# Mutating a minibinder against a ribonuclease regulator domain protein

The target was a regulator of ribonuclease activity B domain-containing protein from Actinomycetes.

Target sequence: MGLFKRRPPAPVTGHAGDDATLAQLVRLRVDLTRPRLWEHFLYCADAAGQRFLEARARHAGWDVAAVASGHGIVASRADLPVDASTVPEARTFFESLAAHVDGGEYDGWGAEGD

Starting 80-residue minibinder: SAREEIEELARALGLPDAVHFAGDDDVSIVVPPDAATDAVRELLARADARSRIYRRLRDVFERRPGRPTVFHHRFRAEEQ

Predicted starting complex, target first:
Amino acid sequence: MGLFKRRPPAPVTGHAGDDATLAQLVRLRVDLTRPRLWEHFLYCADAAGQRFLEARARHAGWDVAAVASGHGIVASRADLPVDASTVPEARTFFESLAAHVDGGEYDGWGAEGD
Amino acid sequence: SAREEIEELARALGLPDAVHFAGDDDVSIVVPPDAATDAVRELLARADARSRIYRRLRDVFERRPGRPTVFHHRFRAEEQ
């Protein structure tokens, strides 16, 4: 029975892509109870949309950089664990944000491993 | 197709085991800390900027931390 407890089970959110990504973090032995850098990628059609995304993400406590090409943001923070609680909350927030701008898309997220 | 693009990209990056599909619509990519080579940057600079996966990967490599990164991308109908 000890082998059943050597690796924590992967968190389950109900979103197939988020669950698959969380499972890869667990497979790599990442400690999801510890805060870590994670980044969210949003794209939009124009500079006005980008400014809207920047302001709203910063107001919600995210560090923001412009995407490398075109319009959009990379929103990041390092003070939260990345798990079955924080991932759905962030998805809801960023999907709603993207819906407010022309051409807005929330393309997904990434997290630093250990 | 978007799946073929991702598989070709993983091969070009020398990371054939980094790509993990979740059904037909989602992919998780494990990017090691030393993946941002000049060859990778040149590949991404020449890639079709309209491709959402290449756009996303360019931003990932621009912001690469010093540790492995796992990221998710969702395919959209227009990428098929």

The site on the target comprised a helical face carrying Thr21, Gln24 and Leu28, and a sheet carrying aromatic Phe41 and Tyr43 among acidic Glu39, Glu105, Asp107 and Glu112. All structures and binding changes were model predictions, not measurements. Each mutant was built on the best binder so far, called the parent.

## Lysine in place of Ser28, phenylalanine of Val30, histidine of Arg63, tyrosine of Phe71

Ser28 hydrogen-bonded to target Thr21, Val30 lay against target Leu28, Arg63 paired with target Glu39, and Phe71 made little contact. Relative to the parent, these mutations were predicted to strongly disfavor complex formation. No reliable pose emerged to explain why.

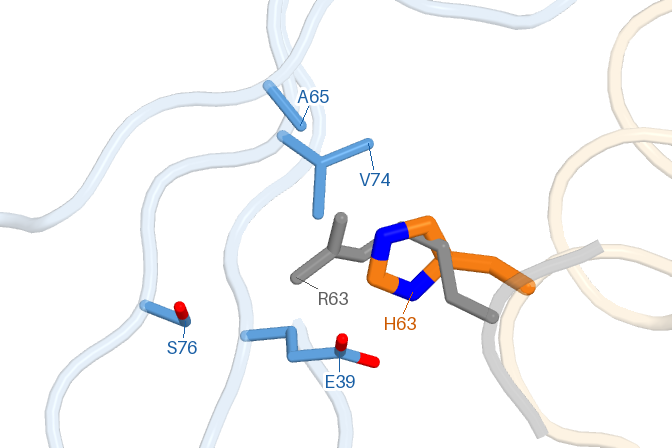
Histidine (new, orange) in place of Arg63 (old, gray), with target Glu39 and Val74 (blue). The close-ups each come from a single predicted structure, whose polar contacts are dashed; some don't hold up in repeat predictions, and the text doesn't count them.

## Isoleucine in place of Arg52, phenylalanine of Val60, glutamate of Arg63, lysine of Arg76

Arg52 salt-bridged target Glu105 and Asp107, and Arg63 target Glu39. Val60 touched target Phe41, while Arg76 grazed target Glu105. The mutant was expected to weaken binding. None of the replacements made firm contact, suggesting that lost charge pairing mattered.

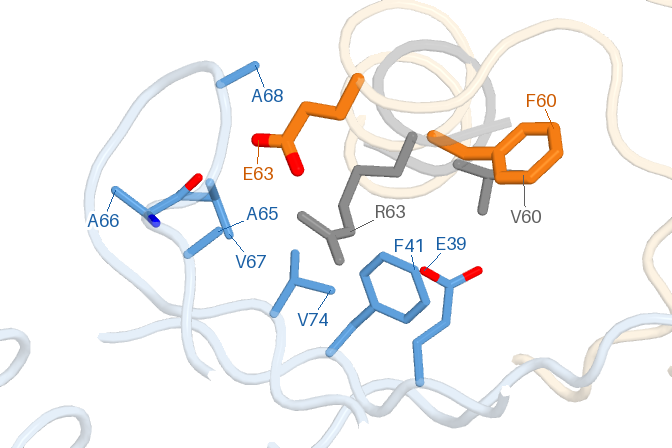
Glutamate in place of Arg63 and phenylalanine of Val60, with target Glu39 and Phe41.

## Phenylalanine in place of Arg55, lysine of Arg76

Arg55 contacted target Tyr43, Glu105 and Asp107; Arg76 was peripheral. Predicted binding held about steady. Phe55 found no lasting partner and Arg52 lost its salt bridges, but Lys76 paired with target Glu105, perhaps compensating.

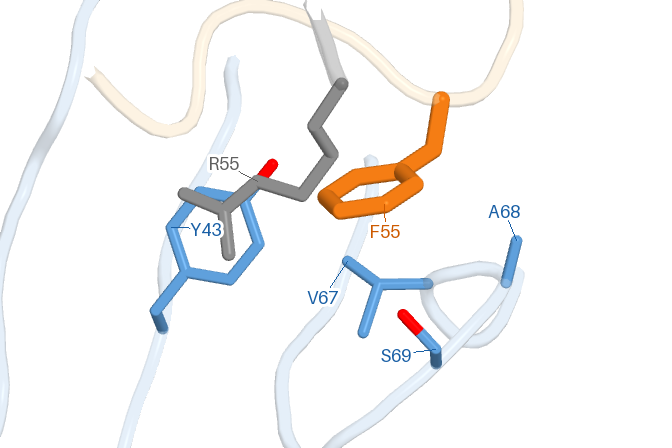
Phenylalanine in place of Arg55, with target Tyr43 and the parent overlaid on the new pose.

## Leucine in place of Pro68, glutamine of His72

On the binder's third strand, Pro68 and His72 made backbone hydrogen bonds with target Gly113 and Trp109, respectively. His72 also touched target Gly17 and Thr21. In the screen, the pair was predicted to strengthen binding greatly, and this mutant became the parent.

The backbone pairing persisted. Leu68 added packing against target Gly113, while Gln72 leaned on target Trp109 and hydrogen-bonded to target Arg91. Glutamine's amide oxygen plausibly suited that arginine, though neither mutation was tested alone.

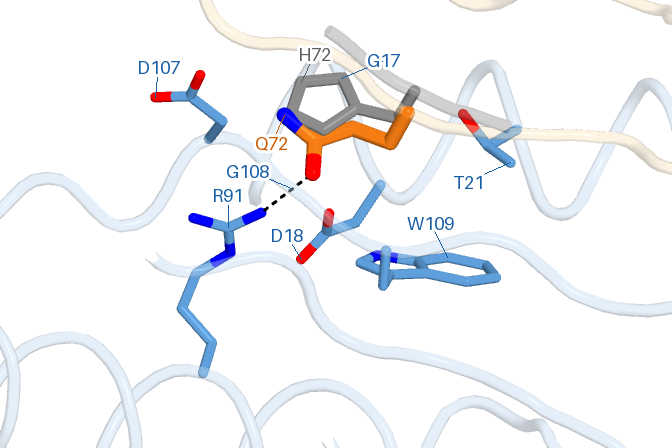
Glutamine in place of His72, with target Thr21, Arg91 and Trp109.

## Lysine in place of Val30, tryptophan of Asp59

Val30 touched target Leu28; Asp59, on the third helix, hydrogen-bonded to target Tyr43 and Ala68. The mutant was predicted to fall far short of the parent. Its pose was uncertain, so unwelcome charge at position 30 or crowding at 59 remained guesses.

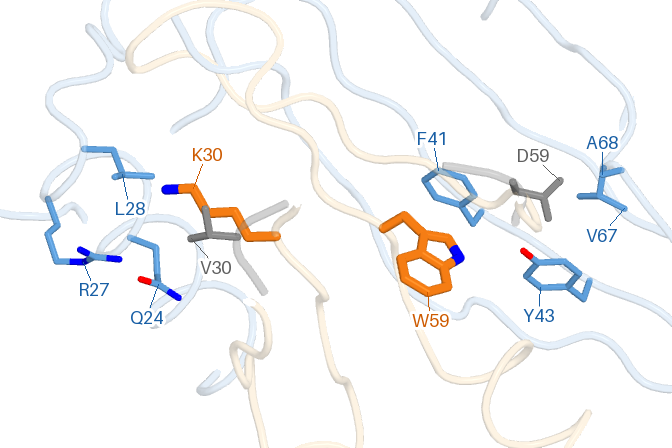
Tryptophan in place of Asp59 and lysine of Val30, overlaid on the parent's pose, with target Leu28 and Tyr43.

## Leucine in place of Ala22, lysine of Arg74

Ala22 touched target Ala16, and Arg74 paired backbones with target Asp107. In the model, the mutations seemed to strongly disfavor complex formation. Leu22 met target Ala20 instead, and Lys74 lost the backbone bond, possibly loosening the strand pairing.

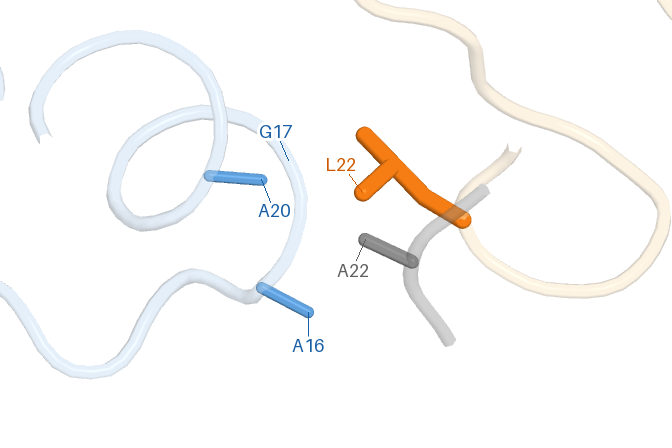
Leucine in place of Ala22, with target Ala16 and Ala20.

## Asparagine in place of Asp17, threonine of Phe71

Asp17's backbone hydrogen-bonded to target Arg27, and Phe71 skimmed target Thr21, Trp109 and Gly110. The mutations were expected to weaken binding. Asn17 kept the bond and Thr71 remained marginal, so their contacts offered little explanation.

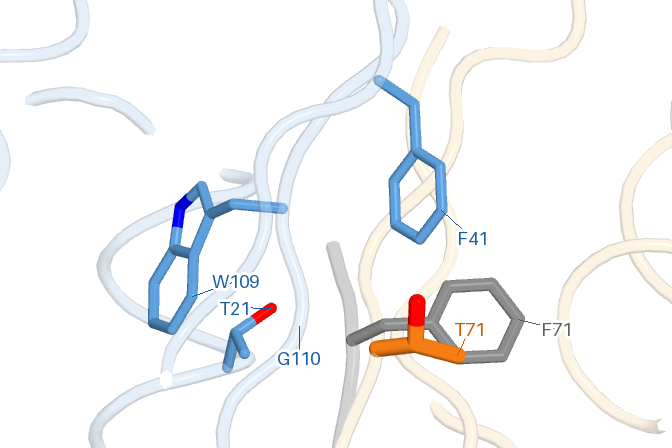
Threonine in place of Phe71, with target Phe41 and Trp109.

## Proline in place of Ala22, leucine of Arg52, lysine of Arg56, methionine of Leu68

Ala22 touched target Ala16, and Leu68 target Gly113. Arg52 paired with target Glu105 and Asp107, while Arg56 bonded to the target backbone at Asp107 and Trp109. Computed binding was much lower. Lys56 salt-bridged target Asp107 and Met68 reached target Leu28, but Leu52 disengaged. That loss, or proline's poor fit in a strand, may have contributed.

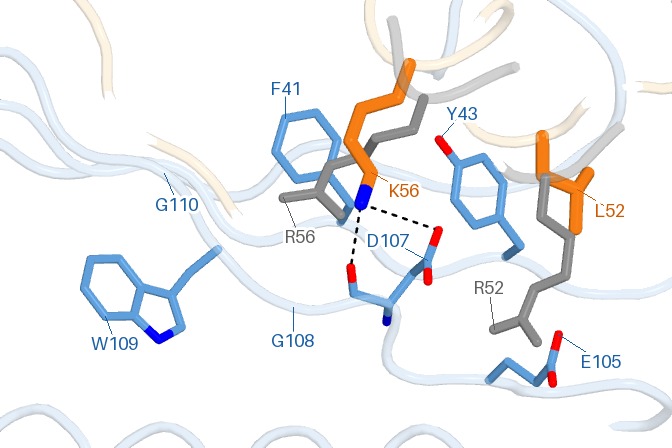
Lysine in place of Arg56 and leucine of Arg52, with target Glu105 and Asp107.

## Glutamate in place of Asp17, tyrosine of Arg64, valine of Leu68, arginine of Gln72

The original residues bonded to target Arg27, Glu39, Gly113 and Arg91, respectively. The screen predicted much weaker binding. Glu17 lost its hydrogen bond and Tyr64 the salt bridge, while Val68 preserved its contacts. Arg72 sat near target Arg91, probably causing repulsion.

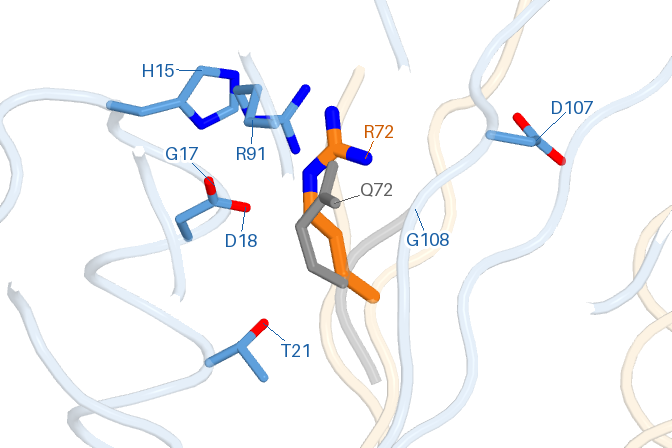
Arginine in place of Gln72, with target Gly17 and Arg91.

## Glutamine in place of Ala18, methionine of Gly23

These loop residues only brushed target Gln24 and Ala16, respectively. The mutant was predicted to underperform the parent by a wide margin. Neither replacement held a contact, leaving the cause unclear; the loops may have needed small residues.

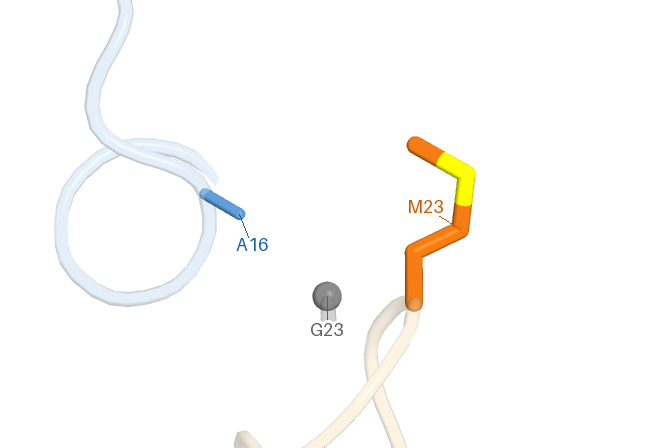
Methionine in place of Gly23, with target Ala16.

## Aspartate in place of Arg52, isoleucine of Arg55, threonine of Leu68, glutamate of Thr69

Both arginines paired with target Glu105 and Asp107, Leu68 rested on target Gly113, and Thr69 was peripheral. The modelled complex was strongly disfavored relative to the parent's. Asp52 and Ile55 disengaged, Thr68 kept only its backbone bond, and Glu69 approached target Glu112. Added negative charge likely suited this acidic surface poorly.

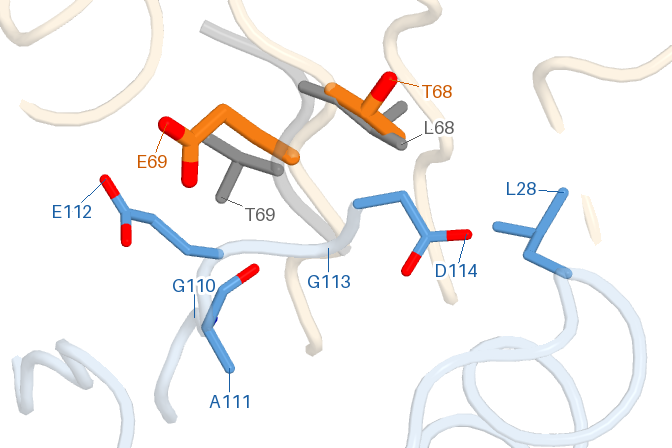
Threonine in place of Leu68 and glutamate of Thr69, with target Glu112 and Gly113.

## Tryptophan in place of Val19, methionine of Arg56

Val19 had no stable target contact. Arg56 lay against target Phe41 and Gly108 and hydrogen-bonded to the nearby backbone. The mutations were expected to leave binding roughly as it was. Trp19 stayed unengaged, while Met56 retained the packing, which perhaps mattered more than the hydrogen bonds.

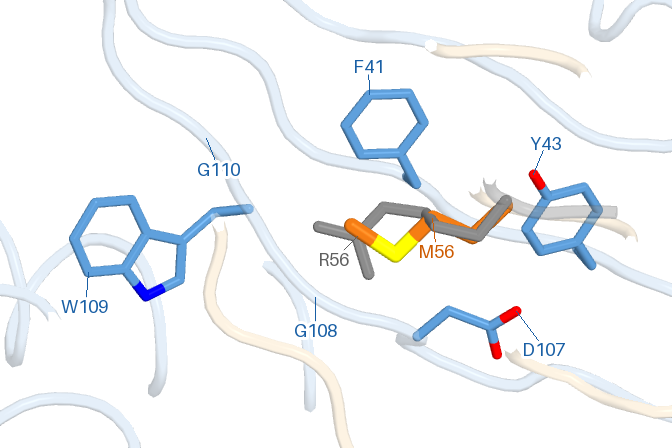
Methionine in place of Arg56, with target Phe41 and Gly108.

## Phenylalanine in place of both Leu68 and His73

Leu68 contacted target Gly113, and His73 target Asp107. Predicted binding was far lower. Phe73 kept its contact; Phe68 reached target Leu28 but lost the backbone bond to target Gly113. Its bulky ring may have displaced the strand end.

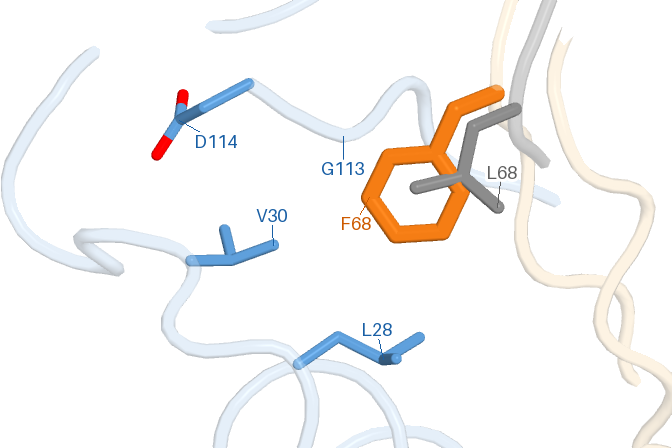
Phenylalanine in place of Leu68, with target Leu28 and Gly113.

## Leucine in place of Gly23, asparagine of Asp26, aspartate of Arg63, arginine of Leu68

Gly23 grazed target Ala16, while the others contacted target Gly17, Glu39 and Gly113, respectively. The screen predicted a large loss of binding. Contacts at positions 23 and 26 changed little, but Asp63 lost the salt bridge and Arg68 kept only its backbone bond. Either loss could have contributed.

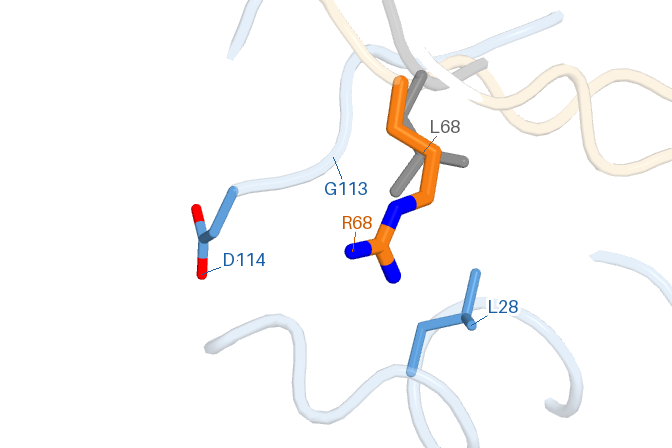
Arginine in place of Leu68, with target Leu28 and Gly113.

## Histidine in place of Asp26, Asp59 and Arg64, threonine of Ser28

Asp26 touched target Gly17, Ser28 bonded to target Thr21, Asp59 to target Tyr43 and Ala68, and Arg64 paired with target Glu39. The mutant was predicted to outbind the parent and was carried forward.

His26 reached target His15, and Thr28 kept a bonding hydroxyl while adding contact with target Gln24. His59 and His64 both hydrogen-bonded to target Glu39, with His59 against target Phe41 and Val74, and His64 also bonding to target Glu112. Rings able to pack and donate hydrogen bonds plausibly suited this partly acidic, partly nonpolar patch, although individual contributions were unresolved.

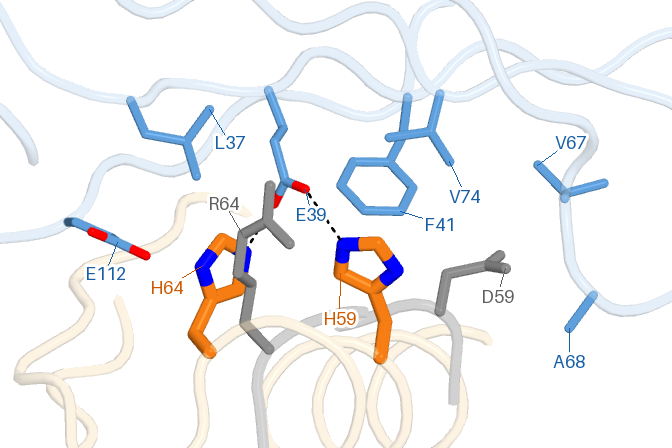
Histidine in place of Asp59 and Arg64, with target Glu39, Phe41 and Glu112.

## Valine in place of Arg52, histidine of Gln72

Arg52 engaged target Tyr43, Glu105 and Asp107; Gln72 now hydrogen-bonded to target Gly17, Asp18 and Arg91. Relative to the new parent, the mutations seemed to disfavor the modelled complex. Val52 scarcely reached the target, and His72 kept its backbone pairing but lost those side-chain bonds. Both losses plausibly mattered.

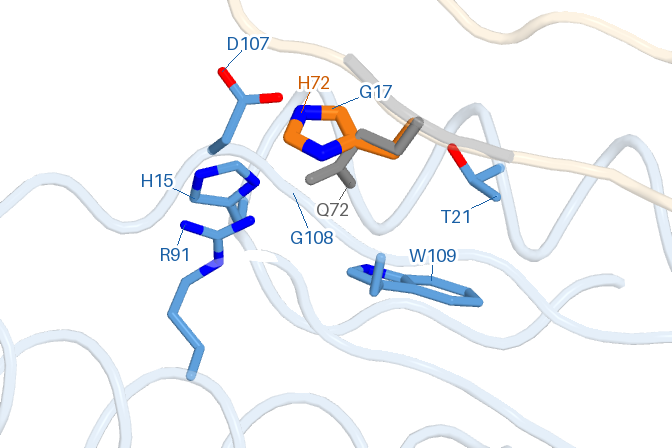
Histidine in place of Gln72, with target Gly17 and Arg91.

## Glutamine in place of Thr28, histidine of Arg74

Thr28 bonded to the side chain and backbone of target Thr21, and Arg74 paired backbones with target Asp107. The mutations were expected to weaken binding. Gln28 still engaged target Thr21, but both positions lost their bonds to the target backbone, perhaps loosening the fit.

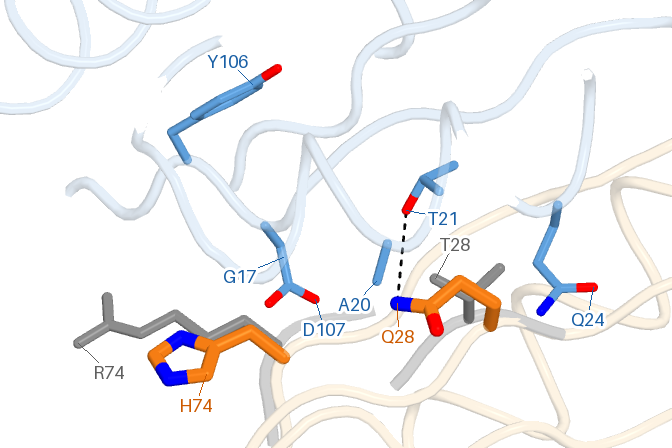
Glutamine in place of Thr28 and histidine of Arg74, with target Thr21 and Asp107.

## Glutamate in place of Arg52, glycine of Thr69

Arg52 paired with target Glu105 and Asp107, while Thr69 skimmed target Ala111 and Glu112. Computed binding was lower. Glu52 merely grazed target Tyr43. Charge reversal was a likely cause, though glycine may also have destabilized the strand.

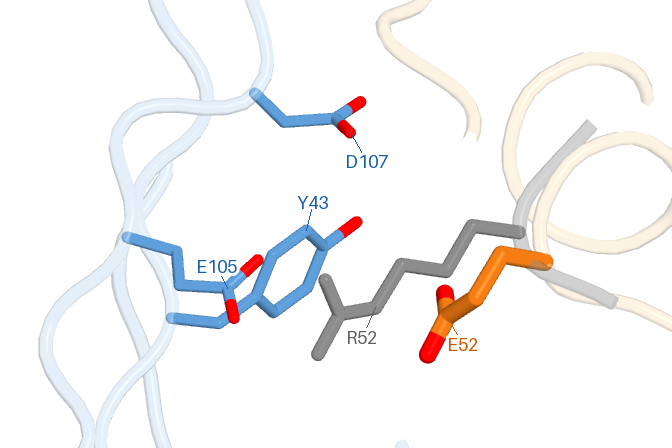
Glutamate in place of Arg52, with target Tyr43, Glu105 and Asp107.

## The resulting design and what the predictions favored

The best design carried His26, Thr28, His59, His64, Leu68 and Gln72. It had a confidently modelled interface and was predicted to bind far better than the starting binder.

Final sequence: SAREEIEELARALGLPDAVHFAGDDHVTIVVPPDAATDAVRELLARADARSRIYRRLRHVFERHPGRLTVFQHRFRAEEQ

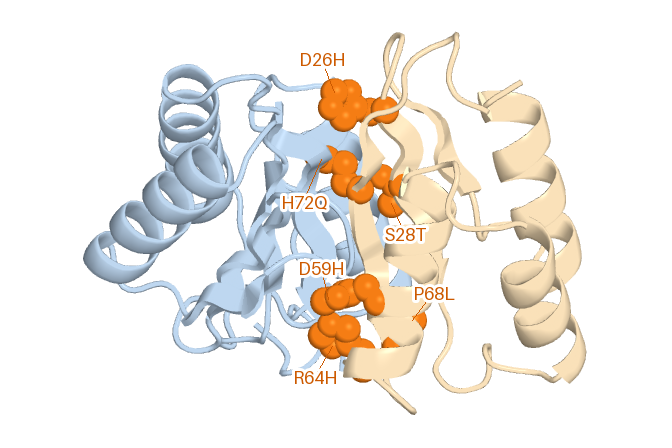
The final complex, with the target pale blue, the binder pale orange and mutated side chains as orange spheres.

The predictions favored a binder strand whose positions 68, 70, 72 and 74 paired backbones with target Gly113, Ala111, Trp109 and Asp107. Its preferred side chains were leucine at 68 near target Leu28, glutamine at 72 for hydrogen bonding, and arginine at 74. Against the target's helical face, they favored a small hydroxyl residue at 28 and nonpolar valine at 30.

Over the acidic sheet, they favored arginine at binder position 52, a long side chain at 56 to cover target Phe41, and histidines at 59 and 64 around target Glu39. They argued against acidic residues at 52 or 69, positive charge at 72, an aromatic ring at 68, and larger residues at 22 or 23. Because mutations always came in groups, each of these preferences remained an inference.